Designing a nanobody against a regulator of autolytic activity

The binder covers a mostly helical surface of a regulator of autolytic activity from Pseudomonadota, where hydrophobic side chains lie among charged and polar ones. All structures and binding changes here are computed, and none has been checked by measurement.

Target sequence: MHKLTNSFPYLLNRVGVRMGELFSRRIEPYGVTLPMYRVMAALSEVPGQRLGDLCVMTTVELSTLSRLIGTMEKMNLVSRSRLEGNARTVAIHLTNEGATLLESLMPIAKHYEDVATSQLSRSAIEALKKTLTDIYNVLDIIEDELPEPTAREKPGKTSRRK

Starting nanobody: QVQLQESGGGLVQAGGSLRLSCAASGTTSILIAMGWYRQAPGKEREFVATIYFTRRTKYADSVKGRFTISRDNAKNTVYLQMNSLKPEDTAVYYCAVATPENPDYAYWGQGTQVTVSS

Co-folded model of the target and the binder:
Amino acid sequence: MHKLTNSFPYLLNRVGVRMGELFSRRIEPYGVTLPMYRVMAALSEVPGQRLGDLCVMTTVELSTLSRLIGTMEKMNLVSRSRLEGNARTVAIHLTNEGATLLESLMPIAKHYEDVATSQLSRSAIEALKKTLTDIYNVLDIIEDELPEPTAREKPGKTSRRK
Amino acid sequence: QVQLQESGGGLVQAGGSLRLSCAASGTTSILIAMGWYRQAPGKEREFVATIYFTRRTKYADSVKGRFTISRDNAKNTVYLQMNSLKPEDTAVYYCAVATPENPDYAYWGQGTQVTVSS
């Protein structure tokens, strides 16, 4: 019998929420929220991302992320620019001040991860991270099983095929 | 060691303005927050304003709308623009800073006297 408290969604969510909550409290004196940290870390890893790319990488909901980028731009943590060769595409970059702040925050994040995994060997940690990545990717099978949203039919015309 | 130098205090009539400055030196760490506290004679030191590296600000209720805190991250300098000064603003004003190693204000200046006459 599968129990809630021994299910993957329950266990993964509890770890993620608890680590995030503790980290948020630790970085509050910096004037930084957890979503701001994640945006800065994502842009350090992959510079010049579009808003949609950041949504995927940071797991921040799109409308929230759009407002957050505006706030972070006013704080001089990020900047917007048009991509060379594509004037309609806006890329988001970490500023020098954003990079300096992230440099001070990232060791804290590393320490929290080190504590959380302190009972595991290095090889067990690597295996666990690979396993979580593989689980994430295999969820595409479930997504492929879901029906696609149907397009809205135009009045007086034949419906479009899925 | 972080060293702090306040300036800009003085005597001013009620309704007047002053601008305080505080320059920090002696550290390569970012100053995650810089702030102002004040102490009137016979009273405990009280919070006035804080500005984070991100430029987010917090103010004591007694100074909101009259005081503006700002900072220049390149110069490690914090400013306090004090407008519409009242006699109750009379105090020694202290600059304070927080670092990653000491996120609860551990470094303090010598203070600068602000006196507001009626």

Numbering is sequential along each chain, without an antibody scheme. Mutations are always in the binder, whose binding loops are CDR1, CDR2 and CDR3. Each trial is made on the working design, the best so far, and compared with it.

Is Phe53Met with Pro100Val and Pro103Val worth making? Phe53 in CDR2 rests on target Glu97 and Leu101, while the CDR3 prolines touch target Tyr30 and Pro29 respectively.

Result: Probably not; binding is predicted to fall, and no reliable pose emerges. Losing an aromatic ring or loosening CDR3 could each be responsible.

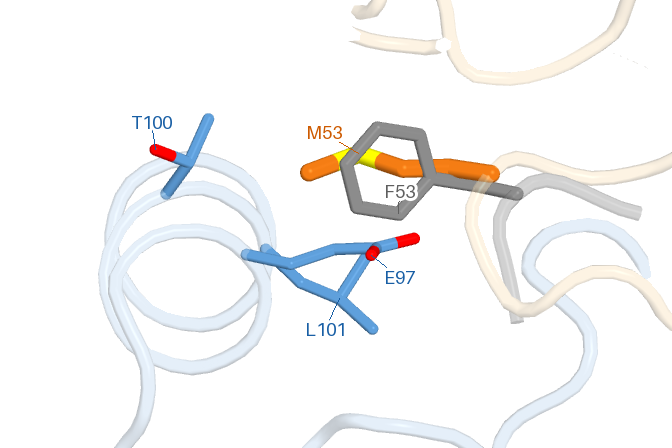
Phe53Met near target Glu97, Thr100 and Leu101, with the old side chain gray, the new one orange and target residues blue. These views use one predicted model apiece and draw its polar contacts as dashes; the discussion ignores those that don't recur across predictions.

Arg55 in CDR2 forms a salt bridge with target Glu97. After Arg55Tyr, how well does the nanobody bind?

Result: Probably less well than before. The model cannot place it with confidence, perhaps because the charge pair is lost without compensation in this setting.

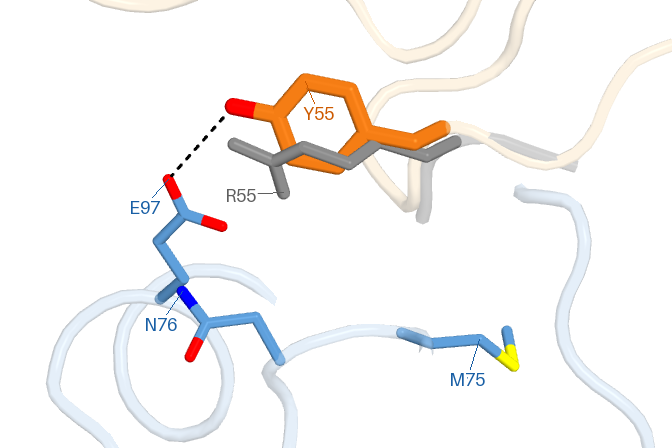
Arg55Tyr near target Met75, Asn76 and Glu97.

Is Ala98Tyr, at a CDR3 position with no steady target contact, likely to make the binder stickier?

Result: No, it is predicted to be less sticky, with an uncertain pose. Contacts do not explain this, though a bulky ring might disturb the loop.

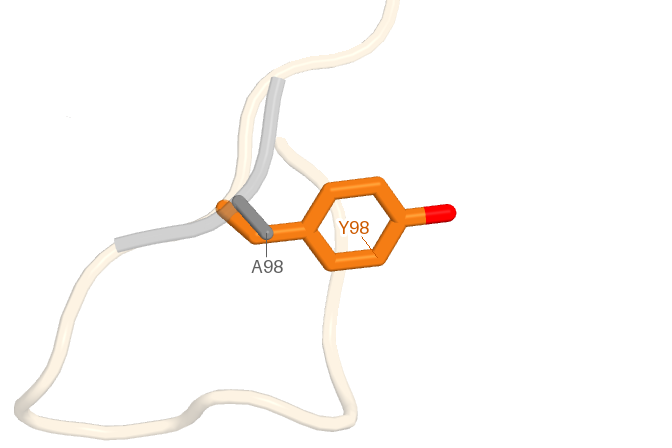
Ala98Tyr, with no target residue close enough to draw.

Ala33 in CDR1 grazes target Pro29; in CDR2, Thr54 lies against target Met75 and Leu77, and Arg55 pairs with target Glu97. How do Ala33Arg, Thr54Ala and Arg55Tyr together affect complex formation?

Result: Complex formation is predicted to be favored, and all three enter the working design. Arg33 packs against target Pro29, Ala54 keeps the threonine's partners, and Tyr55 rests on target Asn76 and Glu97, hydrogen bonding to the latter. Binder Phe53 also reaches target Thr100. Since Arg55Tyr alone fared worse, its value apparently depends on one or both companions.

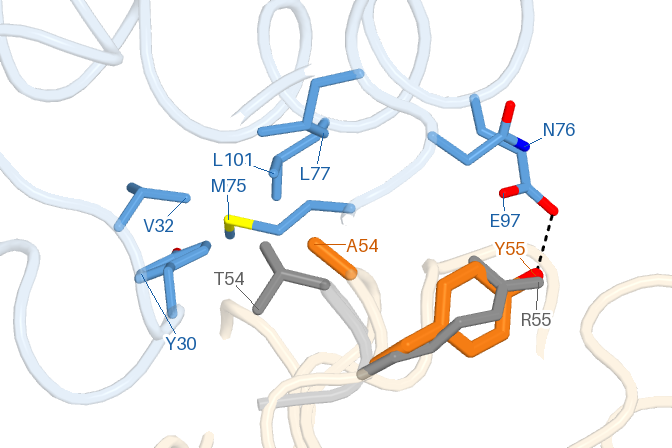
Thr54Ala and Arg55Tyr near target Met75, Asn76, Leu77 and Glu97.

Should Ile30Ala with Tyr52Asn and Ala54Val be considered a gain-of-binding variant? Ile30 in CDR1 touches target Leu101 and Ser104; in CDR2, Tyr52 covers target Pro29, Tyr30 and Gly31, and Ala54 meets target Met75 and Leu77.

Result: No, it is predicted to lose much of its binding, and its placement is unreliable. Shrinking two large side chains probably removes useful packing, though the three effects cannot be separated.

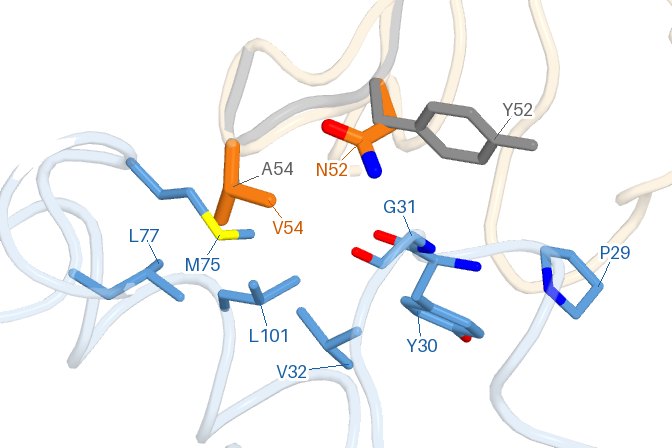
Tyr52Asn and Ala54Val, laid onto the earlier pose, near target Pro29, Tyr30, Met75 and Leu77.

Tyr55 lies against target Asn76 and hydrogen bonds to target Glu97. Is Tyr55Gly worth making?

Result: Probably not; binding is predicted to fall sharply, with no dependable pose. Glycine offers neither ring nor hydroxyl and may loosen CDR2, suggesting that the tyrosine now matters considerably.

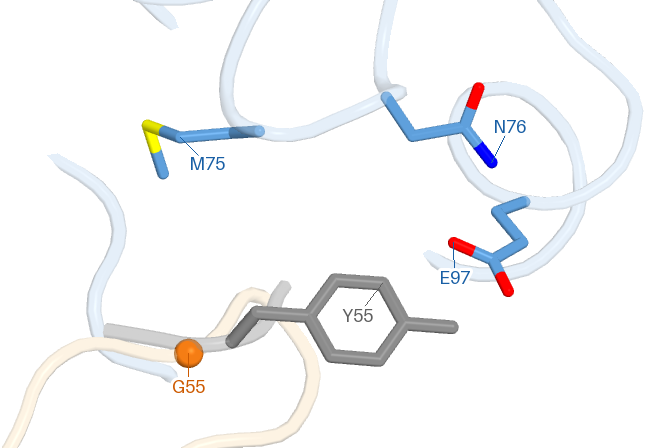
Tyr55Gly near target Met75, Asn76 and Glu97.

After Tyr52Trp, Tyr55Ile and Pro100Asp, how well does the nanobody bind? Tyr52 covers target Pro29 through Gly31, Tyr55 meets target Asn76 and Glu97, and Pro100 now only brushes target Arg26, Tyr30 and Ser104.

Result: Probably far less well, and the model settles on no pose. Isoleucine cannot hydrogen bond to the glutamate and tryptophan may crowd its site, but neither is tested alone.

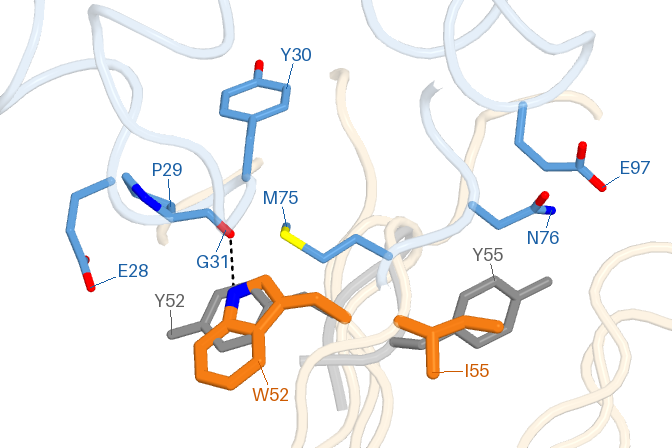
Tyr52Trp and Tyr55Ile near target Pro29, Tyr30, Asn76 and Glu97.

Are Ile32Lys, Phe53Trp and Tyr55Ser together likely to make the binder stickier? Ile32 in CDR1 sits on target Pro29 and Tyr30, Phe53 on target Glu97, Thr100 and Leu101, and Tyr55 on target Asn76 and Glu97.

Result: No, it is predicted to be much less sticky, without a trustworthy pose. Lysine brings charge to a hydrophobic contact, tryptophan adds bulk, and serine may fall short of the glutamate.

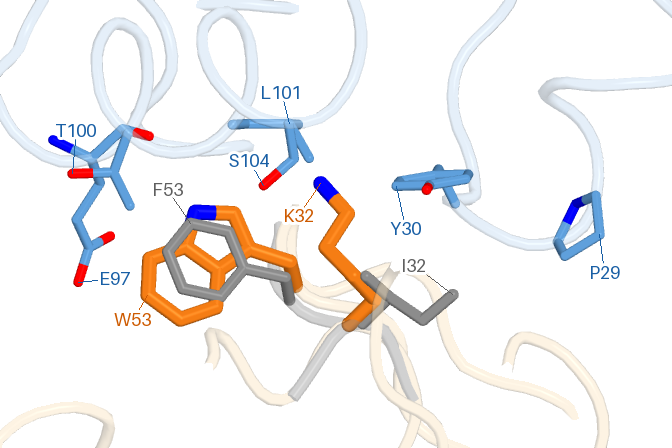
Phe53Trp and Ile32Lys, laid onto the earlier pose, near target Pro29, Tyr30, Glu97 and Leu101.

Asp104 in CDR3 makes no steady contact with the target. What does Asp104Trp do to complex formation?

Result: Complex formation is predicted to be favored, and Trp104 joins the working design. It packs against target Arg26 and Pro29, while binder Arg33 loses its packing on that proline. The broad indole ring probably suits the proline ring and the long arginine side chain, extending the interface.

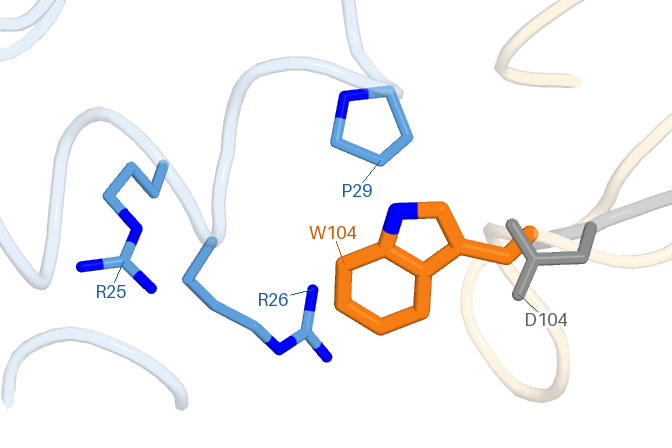
Asp104Trp near target Arg25, Arg26 and Pro29.

Does Ile30Tyr with Phe53Lys and Trp104Glu count as a gain-of-binding variant? Ile30 touches target Leu101 and Ser104, Phe53 target Glu97, Thr100 and Leu101, and Trp104 target Arg26 and Pro29.

Result: No, a large loss is predicted, and the pose is unresolved. Although the new charges could in principle pair with target Glu97 and Arg26, they probably cannot replace two aromatic surfaces. Ile30Tyr may also contribute.

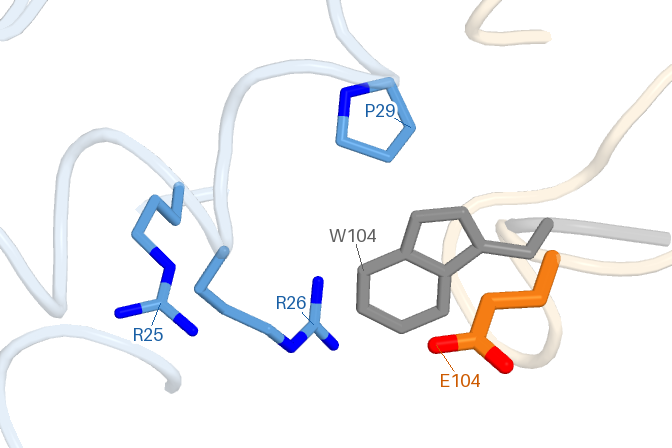
Trp104Glu, laid onto the earlier pose, near target Arg25, Arg26 and Pro29.

Is it worth combining Ile32Leu, Tyr52Phe and Phe53Leu? Ile32 and Tyr52 share target Pro29 and Tyr30, Tyr52 also reaches target Gly31, and Phe53 lies on target Glu97, Thr100 and Leu101.

Result: Probably not; predicted binding drops steeply, and no convincing pose remains. All three replacements are hydrophobic, so shape, or the lost tyrosine hydroxyl, seems to matter too.

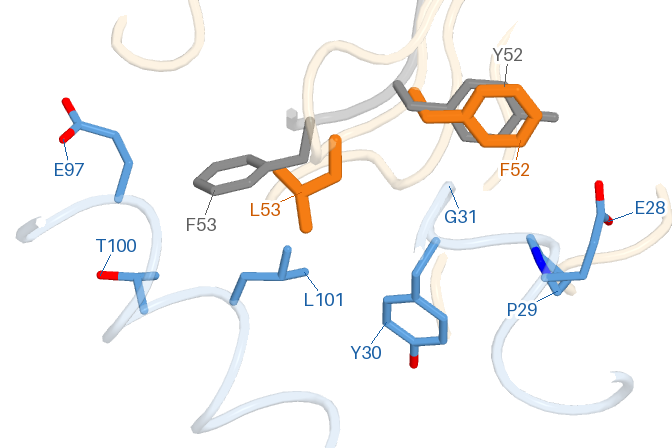
Tyr52Phe and Phe53Leu near target Pro29, Tyr30, Glu97 and Leu101.

After Ile30Thr, Tyr52Lys and Tyr55Phe, how well does the nanobody bind? The original residues contact, respectively, target Leu101 and Ser104, target Pro29 through Gly31, and target Asn76 and Glu97.

Result: Probably much less well, with no secure placement. Two packing residues become more polar and position 55 loses its hydrogen-bonding hydroxyl; any of these could hurt.

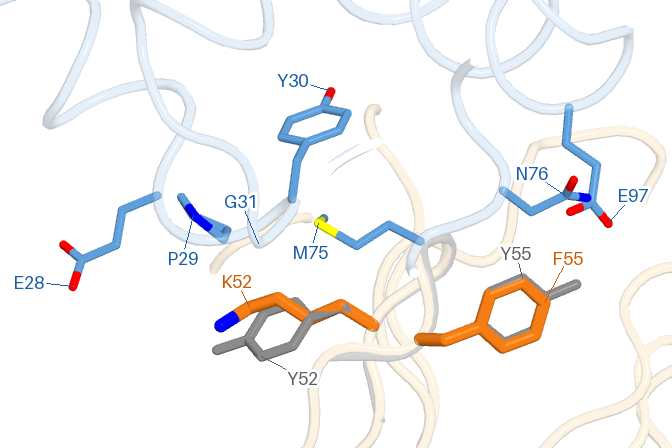
Tyr52Lys and Tyr55Phe, laid onto the earlier pose, near target Pro29, Tyr30, Asn76 and Glu97.

Is Phe53Ile, which replaces the ring lying on target Glu97, Thr100 and Leu101, likely to make the binder stickier?

Result: No, it is predicted to be far less sticky, and the pose becomes uncertain. This single mutation suggests that phenylalanine's particular size and flat shape fit here, consistent with the poorer variants carrying methionine, tryptophan, lysine or leucine.

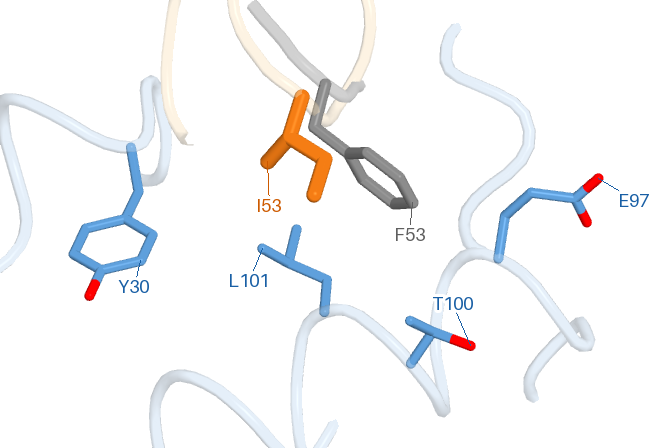
Phe53Ile near target Glu97, Thr100 and Leu101.

Ala54 nestles against target Met75 and Leu77. How does Ala54Val on its own affect complex formation?

Result: Complex formation is predicted to be disfavored. Valine keeps both partners and adds target Gly31, but binder Phe53 loses target Thr100. That contact was also absent with the similarly branched threonine, so extra bulk here may shift CDR2.

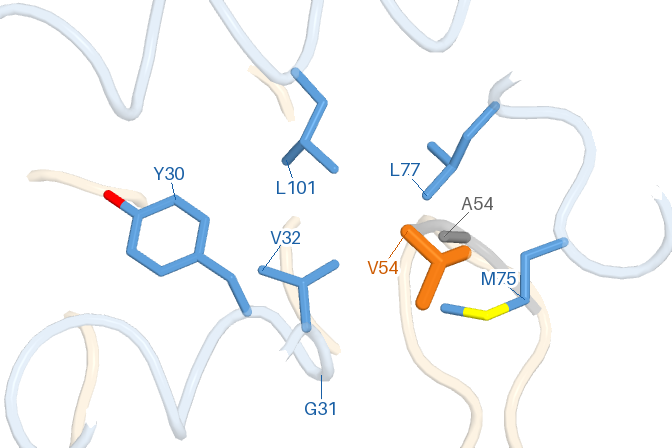
Ala54Val near target Gly31, Met75 and Leu77.

Arg56 in CDR2 hydrogen bonds to the backbone of target Gly31 and leans on target Met75. Should Arg56Gln be considered a gain-of-binding variant?

Result: Yes, it is predicted to gain binding, and the working design takes Gln56. Glutamine packs against both residues without that hydrogen bond, and binder Tyr55 loses contact with target Asn76. The contacts do not explain the gain, though a shorter, neutral side chain may be easier to accommodate.

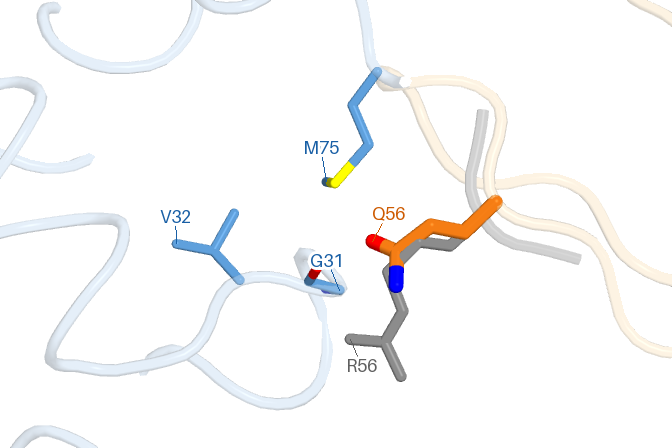
Arg56Gln near target Gly31, Val32 and Met75.

Ile32 rests on target Pro29 and Tyr30. Is Ile32Leu worth making by itself?

Result: Probably not; binding is predicted to fall sharply. Leucine touches the same two residues, so the contacts leave the loss unexplained. Isoleucine's branching near the backbone may fit better or steady CDR1.

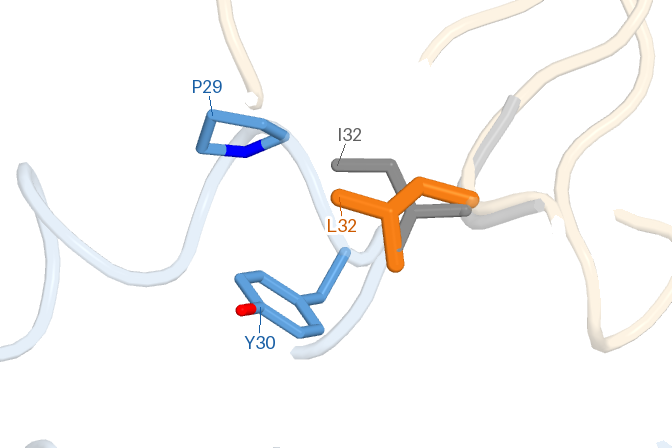
Ile32Leu near target Pro29 and Tyr30.

The best design carries Ala33Arg, Thr54Ala, Arg55Tyr, Arg56Gln and Asp104Trp. It is predicted to bind far better than the starting nanobody, with moderate confidence in the modelled interface.

Final sequence: QVQLQESGGGLVQAGGSLRLSCAASGTTSILIRMGWYRQAPGKEREFVATIYFAYQTKYADSVKGRFTISRDNAKNTVYLQMNSLKPEDTAVYYCAVATPENPWYAYWGQGTQVTVSS

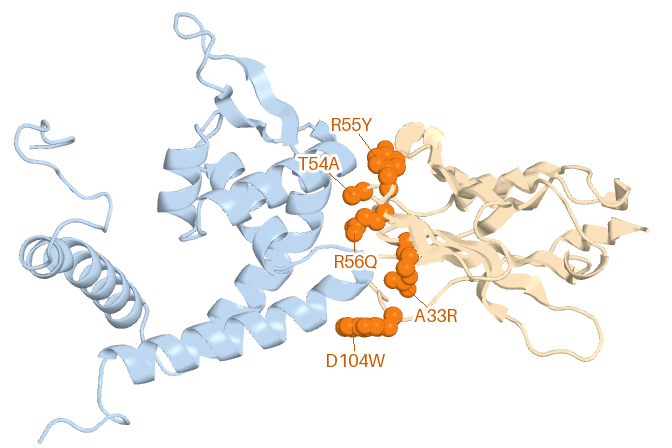
The final complex, with the target pale blue, the binder pale orange and side chains that differ from the start as orange spheres.

What does this target want from a binder? Around target Pro29 and Tyr30, the predictions favor ring and hydrophobic packing from binder Ile32, Tyr52 and Pro103, extended to target Arg26 by Trp104. Binder Arg33 hydrogen bonds to the backbone of target Pro29, although its own contribution is never isolated.

Around target Glu97, they favor phenylalanine at binder position 53, also covering target Thr100 and Leu101, and a hydrogen-bonding tyrosine at 55, provided Arg33 and Ala54 accompany it. Binder framework residue Asn73 also hydrogen bonds to that glutamate, and binder Ile30 touches target Ser104. Near target Met75, the preferred binder residues are small alanine at 54 and neutral glutamine at 56.

The predictions argue against branched bulk at binder position 54, tyrosine at 98, stripping the side chain from 55, and seemingly mild hydrophobic swaps at 32 or 53. Variants that put charges in place of packing residues also fare poorly, though always alongside other mutations.